Client: One arginine on my target, a bacterial peptidase C51 domain-containing protein, meets three acidic side chains of my nanobody.

The target is: MLRHAWVLSIALALAACGGGREIVRNPAGSGVARYVTANAPEECVPYARAVSGIQIKGDAWTWWDQADGVYGKGSTPRSGAVLVLGQSDRLSAGHVSVVVAVRNSREITVSHTNWGNDGPTRRRIYREQSVVDVSSDNDWTAVRFWNPDTNAYGGVYEADGFVYPTSA

The starting nanobody is: EVQLVESGGGVVQPGRSLRLSCAASGFTFFFLWMSWVRQAPGKGLEWIGDILGYGYTEYNPSLKSLVTISRDDSTNTLYLQMNSLRAEDTAIYYCAKESPGSPYYYDLWGKGTLVTVSS

A model of the two together, with the target as the first chain:
């Protein structure tokens, strides 16, 4: 009897409205809300533009060359920078994600979308997904992304580096 | 030394607008997920929205038409603009910092500022 009264209190805390997209969660549990609005861009490039302020368009793999002479580029992660993955068999258009935090010399978190193996996973919004550098020289040319479904880092992706937001 | 301080609450008439402020000290919130959350009397916590980066925002769909979140990096201050206030908007309003990697798990909260919508 008393267990069910406590369940009612928990259920009220979990009754969030929404037609939002799934947020990838840390395994440590839930917060106040479980969804975001449906207005977030669905493709990685427009999402990265909205979050980073970098005004590059076109397929993600083209961002590296398009940044020449317009934005700073480098091999060092910084909050607000865009990590650029080149074209590969698994990423025909490349991929971009925005660095949120630098945890240590070999780990960052990124905010991005359009990432995953199927429609539902590609629609997820990753607000702070862990990414690790596995390159031998610590130059962020080879990275792995945390997969919350397997609780492991995924396969290696080749990366060009970071495009920095304009400072002026 | 690390803290968040909300201000701008008070008594306001229905239909009016109000802007709340949240001043951060001891850290900067550039590229941190920062959020506004409220608690009406006798109710649970309700997420209002959050902000990252160059002004990318996400809102609770039920509140999206009534609120706008913004920030001023030069003053390290987060804002909540509320429009067309109603009696049901009476609540304690908090700003909060998300714990990295844990969406909507807040590891730093302000004390809150009370908004009372009453004629």
């Amino acid at each position: 009897m008393l267990r069910h009264a406590w369940v009612l209190s928990i259920a009220l805390a979990l009754a969030a409205c929404g037609g939002g997209r799934e947020i990838v969660r840390n395994p440590a549990g839930s917060g106040v809300a479980r969804y975001v609005t449906a207005n977030a861009p669905e493709e990685c490039v427009p999402y990265a533009r909205a979050v980073s302020g970098i005004q590059i368009k076109g397929d993600a793999w083209t961002w590296w060359d398009q940044a020449d002479g317009v934005y700073g580029k480098g091999s060092t992660p910084r909050s607000g920078a865009v990590l650029v993955l080149g074209q590969s068999d698994r990423l025909s258009a490349g991929h971009v994600s925005v660095v949120v935090a630098v945890r240590n010399s070999r780990e960052i978190t990124v905010s991005h979308t359009n990432w995953g193996n199927d429609g539902p996973t590609r629609r997820r919004i990753y607000r702070e997904q862990s990414v690790v550098d596995v390159s031998s020289d610590n130059d962020w040319t080879a990275v792995r992304f945390w997969n919350p479904d397997t609780n492991a880092y995924g396969g290696v992706y080749e990366a060009d580096g970071f495009v920095y937001p304009t400072s002026a | 030394e690390v803290q968040l301080v909300e201000s701008g609450g008070g008594v306001v008439q229905p239909g009016r607008s109000l802007r709340l402020s949240c001043a951060a000290s001891g850290f900067t919130f550039f590229f941190l997920w920062m959020s506004w959350v409220r608690q009406a009397p006798g109710k649970g916590l309700e997420w209002i929205g959050d902000i990252l980066g160059y002004g990318y925002t996400e809102y609770n769909p039920s509140l999206k038409s009534l609120v706008t979140i913004s920030r001023d990096d030069s003053t390290n201050t987060l804002y909540l603009q509320m429009n067309s206030l109603r009696a049901e908007d009476t609540a304690i309003y908090y700003c909060a910092k998300e714990s990295p990697g844990s969406p909507y798990y807040y590891d730093l909260w302000g004390k809150g500022t009370l908004v009372t919508v009453s004629s």

Consultant: That is target R127, salt-bridged to binder D50, E58 and E98. Numbering is sequential along each chain, without an antibody scheme. All structures and binding effects here are inferred by computation, not measured. Each variant is compared with the template, the best design so far.

Client: Binder Y105, in CDR3, has no lasting target contact. What does Y105T do?

Consultant: Predicted binding is essentially unchanged, so the template stays. The pose shifts, but threonine finds no steady partner either.

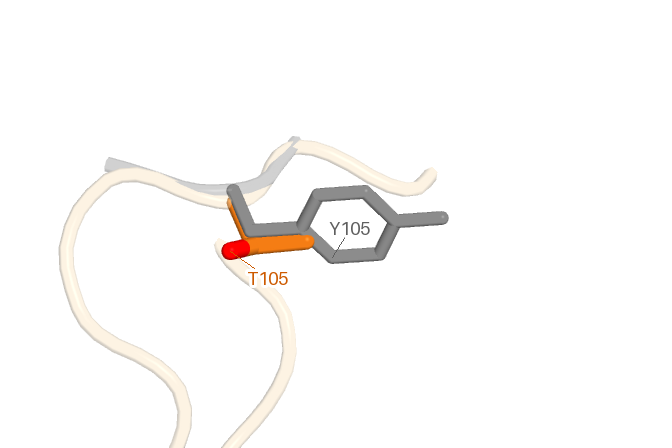
Y105T, with the old binder overlaid on the new pose: old side chains are gray, new ones orange, and target residues blue, though none is near enough here. Each close-up shows one of several predicted models, with close polar atoms joined by dashes; the discussion ignores those that don't recur across predictions.

Client: And F31S+G101H+P103E+Y105H? In CDR1, F31 rests against target V51, S52, S79 and G80. In CDR3, G101's backbone hydrogen-bonds to target N26 and E128, and P103 touches target R25.

Consultant: Predicted binding is greatly reduced, and no reliable pose emerges. Losing the phenyl ring may contribute, but the changes cannot be separated.

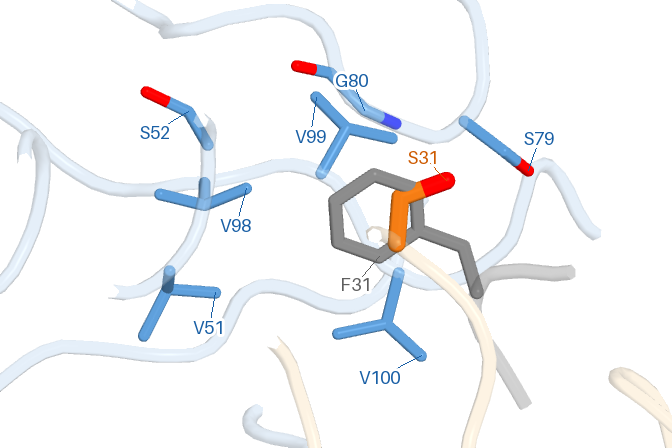
F31S beside target V51, S52, S79 and G80.

Client: What about F31V+G53Y+P103N+Y104P? G53, in CDR2, grazes target V51, and Y104 leans on target R34.

Consultant: This is expected to reduce affinity sharply. There is no dependable pose; replacing a glycine and moving a proline might distort both loops.

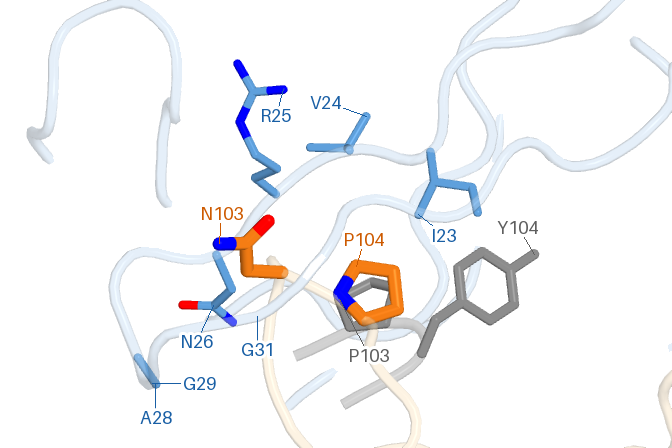
P103N+Y104P near target I23, R25 and N26.

Client: Suppose P103R alone replaces the proline against target R25.

Consultant: Predicted binding is much reduced, with no trustworthy pose. A long, positive side chain probably suits the neighborhood of target R25 and R127 poorly.

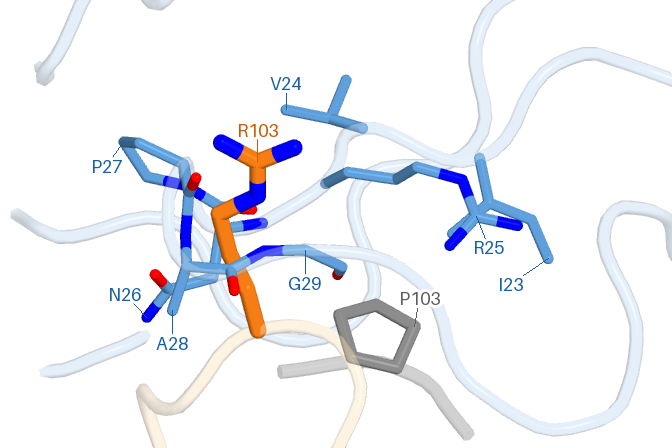
P103R overlaid on the earlier pose, near target R25 and N26.

Client: L52, in CDR2, contacts target V51 and V100. How does L52V fare?

Consultant: It is expected to reduce affinity. The pose is uncertain, but valine may be too short to reach this hydrophobic pair.

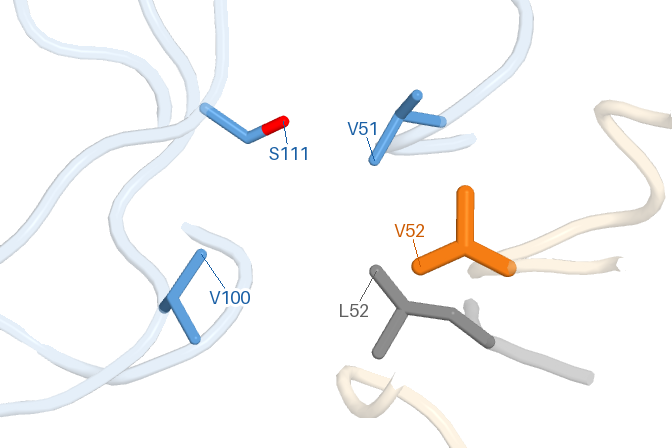
L52V with target V51, V100 and S111.

Client: And G53L, at the glycine that skims target V51?

Consultant: Predicted binding is strongly reduced, and the placement is unresolved. As with the variant containing G53Y, the loop may lack room or need glycine's backbone freedom.

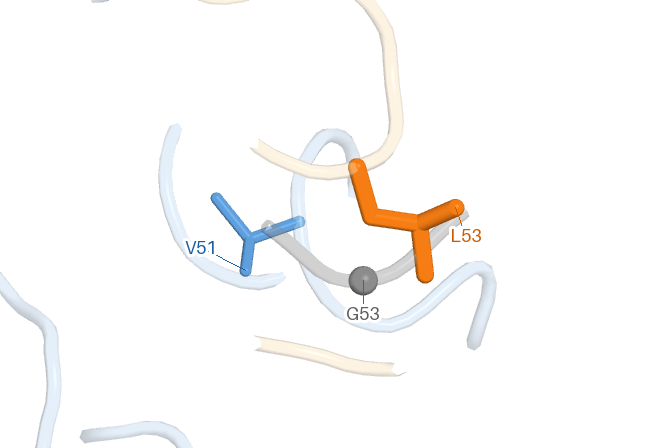
G53L beside target V51.

Client: Y56, also in CDR2, lies against target A40, Y47 and V51. What of Y56W?

Consultant: Predicted binding is about the same, and the change is not kept. In a shifted pose, tryptophan also reaches target P41, A50 and I125, so tyrosine apparently covers enough already.

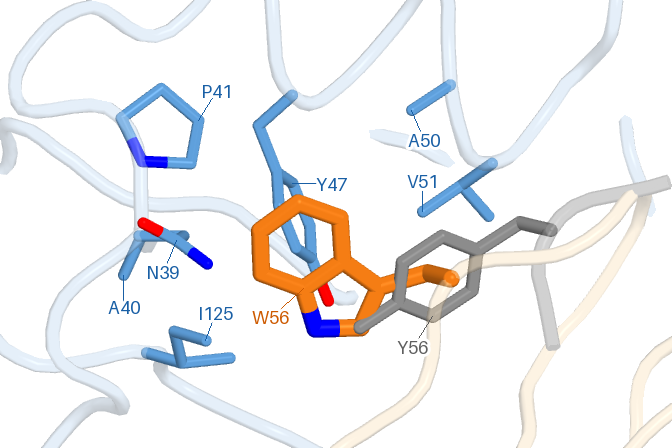
Y56W among target A40, P41, Y47, A50, V51 and I125.

Client: What about G55S+P100S+P103S+Y105T? G55 and Y105 lack steady partners, P100 brushes target E128, and P103 meets target R25.

Consultant: Predicted binding is greatly improved, and this becomes the template. The pose shifts. Binder S55 hydrogen-bonds to the backbone of target A50 through both its backbone and its hydroxyl. Binder S103 hydrogen-bonds to target R127 and the backbone of R25, while T105 contacts target V7 and S100 makes only glancing contacts. Binder Y54 gains a backbone bond to target V51, and F31 trades target V51 for P165. Small hydroxyl side chains plausibly add bonds without crowding, though no single change can take the credit.

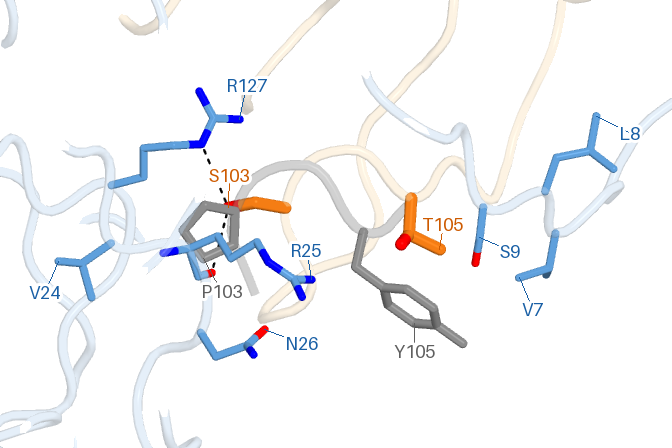
P103S+Y105T with target V7, R25 and R127.

Client: From there, Y54F+S99R+S103P+T105Y? Y54 touches target V51 and G53, S99 grazes target E128, and S103 and T105 hold the contacts just described.

Consultant: The set is expected to reduce affinity. Binder F54 keeps tyrosine's contacts, but P103 loses serine's hydrogen bonds, and R99 and Y105 have no steady partners. Those lost bonds are one plausible cause.

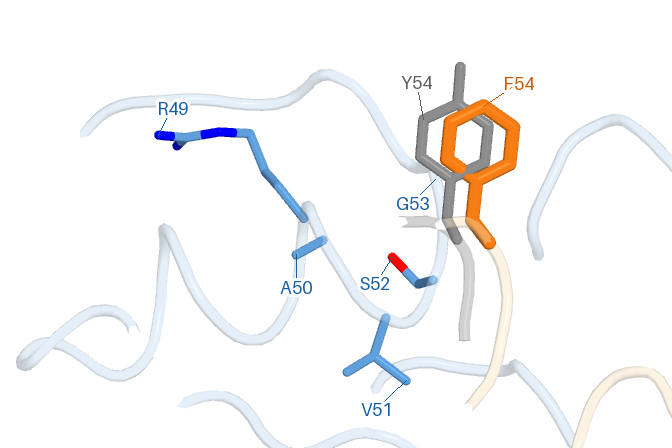
Y54F beside target V51, S52 and G53.

Client: Consider W33K+Y56W+E58V+E98D. W33 lies against target R127 and E128, Y56 covers the patch around target Y47, and both glutamates pair with R127.

Consultant: Predicted binding is severely reduced, leaving no credible pose. Removing one acid, shortening another and adding a lysine probably spoils the arginine's surroundings.

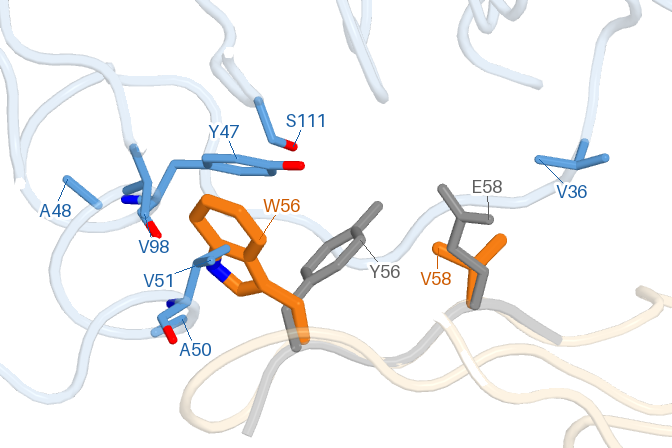
Y56W+E58V overlaid on the earlier pose, near target V36, Y47 and V51.

Client: And F31L+D50Y+G101R+D107I? F31 touches target S52, S79, G80 and P165; D50 pairs with target R127; G101 bonds to target E128; D107 skims target A5, W6 and V7.

Consultant: This is expected to reduce affinity greatly. Without a reliable pose, the loss of an acid and of the phenyl ring are only suspects.

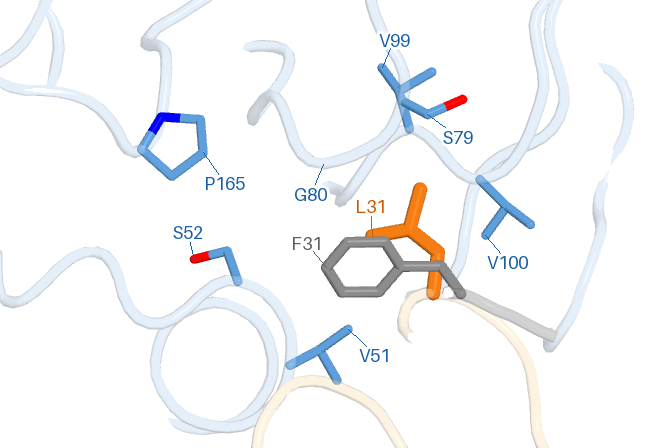
F31L among target S52, S79, G80 and P165.

Client: Y104 now contacts target L12 and R127, with a backbone bond to target I10. What does Y104D do?

Consultant: Predicted binding is reduced. Aspartate forms salt bridges with target R25 and R34, but the pose moves and binder S103 loses its bond to target R127. The new charge pairs seem not to repay what is lost with the ring.

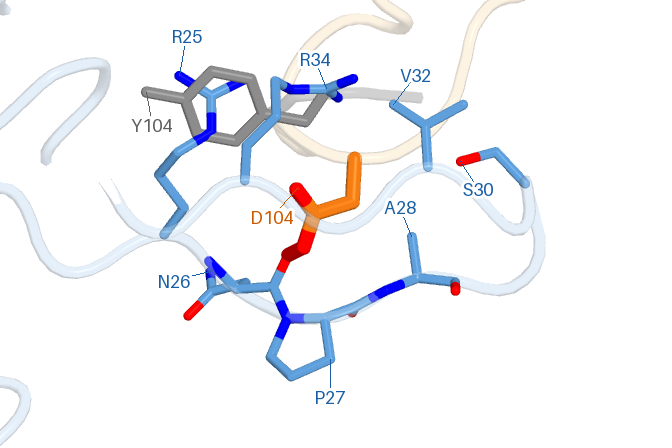
Y104D with target R25, N26 and R34.

Client: F30, in CDR1, has no persistent target contact. What about F30I?

Consultant: It is expected to enhance affinity and joins the template. Isoleucine has no steady partner either. Binder Y54 regains contact with target S52, while W33 loses target E128 and Y104 its bond to target I10. These contacts do not explain the gain.

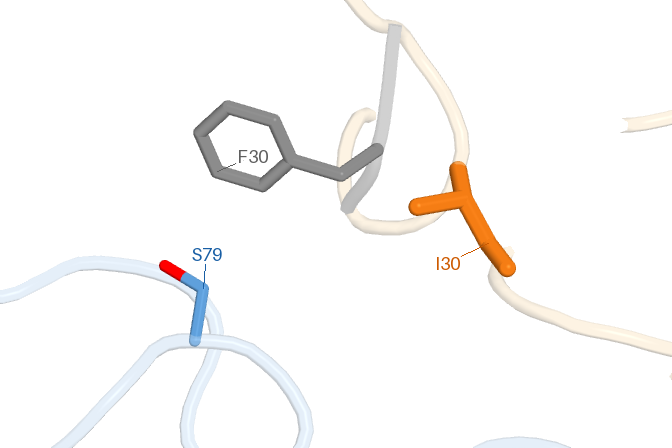
F30I near target S79.

Client: And E98A, at the CDR3 acid paired with target R127?

Consultant: Predicted binding is reduced. Alanine makes no lasting contact, and binder S103 also loses its bond to R127, suggesting that the glutamate helps organize this network.

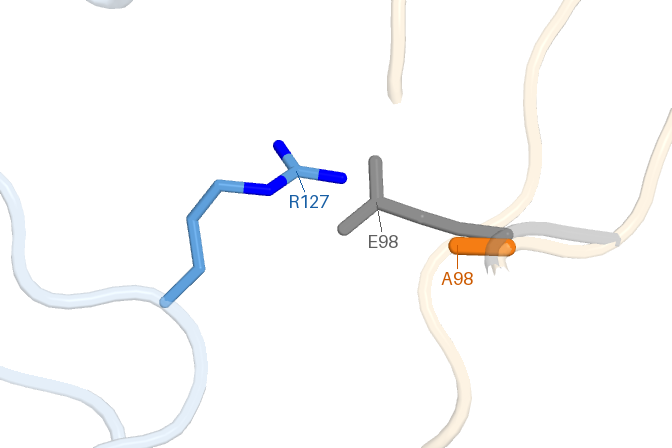
E98A beside target R127, with the old binder overlaid on the new pose.

Client: F29, in CDR1, has no steady partner. How does F29D fare?

Consultant: Predicted binding is improved, and the change is carried forward. Aspartate only brushes target S79, but in the shifted pose binder F31, W33 and W47 pick up target V51, E128 and V36, respectively. The benefit may be indirect, through how CDR1 settles.

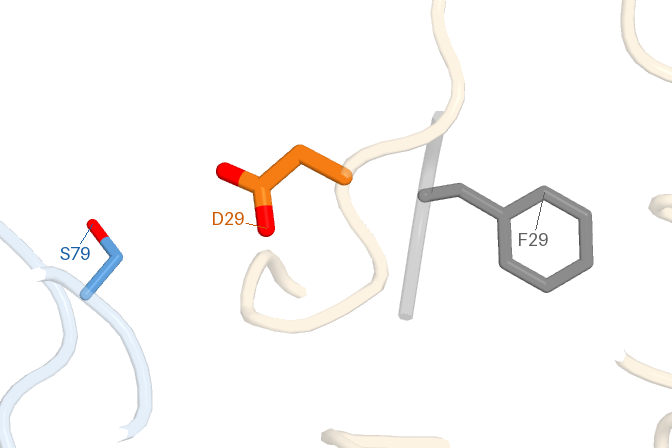
F29D near target S79, with the old binder overlaid on the new pose.

Client: What about G101R alone, where glycine's backbone bonds to target E128?

Consultant: That is expected to reduce affinity. Arginine does not pair with E128 and merely grazes target G31 and R34. The pose shifts, costing binder W33, W47 and S55 a contact each. This turn probably needs a compact residue.

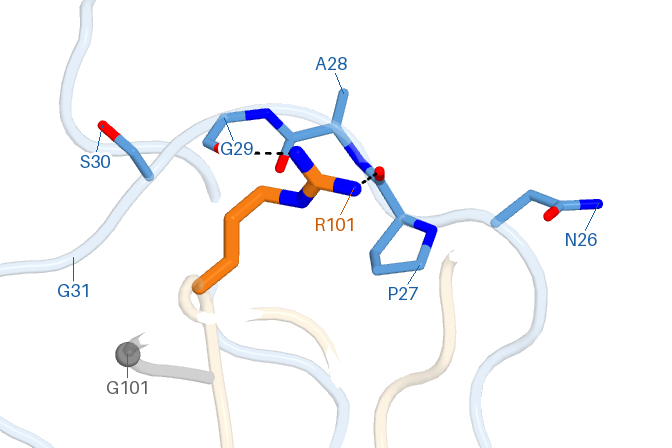
G101R near target N26 through G31, with the old binder overlaid on the new pose.

Client: And Y104D on this template, where the ring rests on target I23, R25 and R127?

Consultant: Again, predicted binding is reduced. Binder D104 and E98 both form salt bridges with target R25, but the same W33, W47 and S55 contacts disappear. In both settings, the ring appears more useful than a charge.

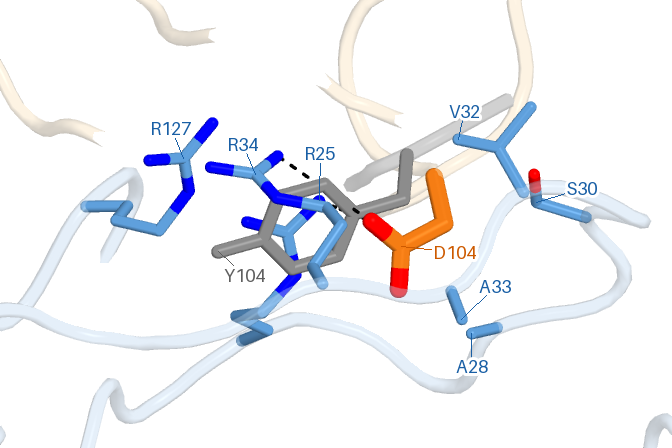
Y104D with target R25, R34 and R127.

Client: Which design comes out best overall?

Consultant: The one carrying F29D+F30I+G55S+P100S+P103S+Y105T. Its predicted binding is greatly improved over the start, with a confidently modelled interface.

Its sequence is: EVQLVESGGGVVQPGRSLRLSCAASGFTDIFLWMSWVRQAPGKGLEWIGDILGYSYTEYNPSLKSLVTISRDDSTNTLYLQMNSLRAEDTAIYYCAKESSGSSYTYDLWGKGTLVTVSS

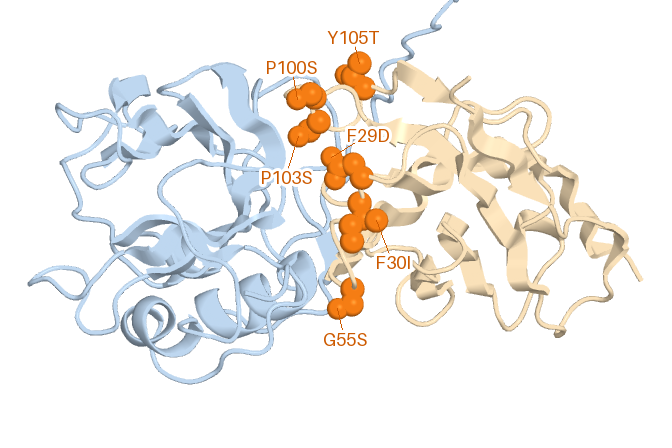
The whole complex, with the target pale blue, the binder pale orange, and side chains that differ from the start as orange spheres.

Client: So what does this target want from a binder?

Consultant: The predictions favor surrounding target R127 with binder acids at 50, 58 and 98, aromatic rings at 33 and 104, and a small hydrogen-bonding residue at 103. Around target V51, they favor binder F31, a full-length leucine at 52 and an aromatic at 56, with S55 bonding to the target's backbone. Support for 31, 33, 50, 55, 58 and serine at 103 comes only from contacts and combined changes. At the edge, aspartate at binder 29 and isoleucine at 30 are preferred to phenylalanine.

They disfavor bulk at binder G53 and G101, arginine at 103, removing the acid at 98, and trading Y104's ring for aspartate, even when new salt bridges form.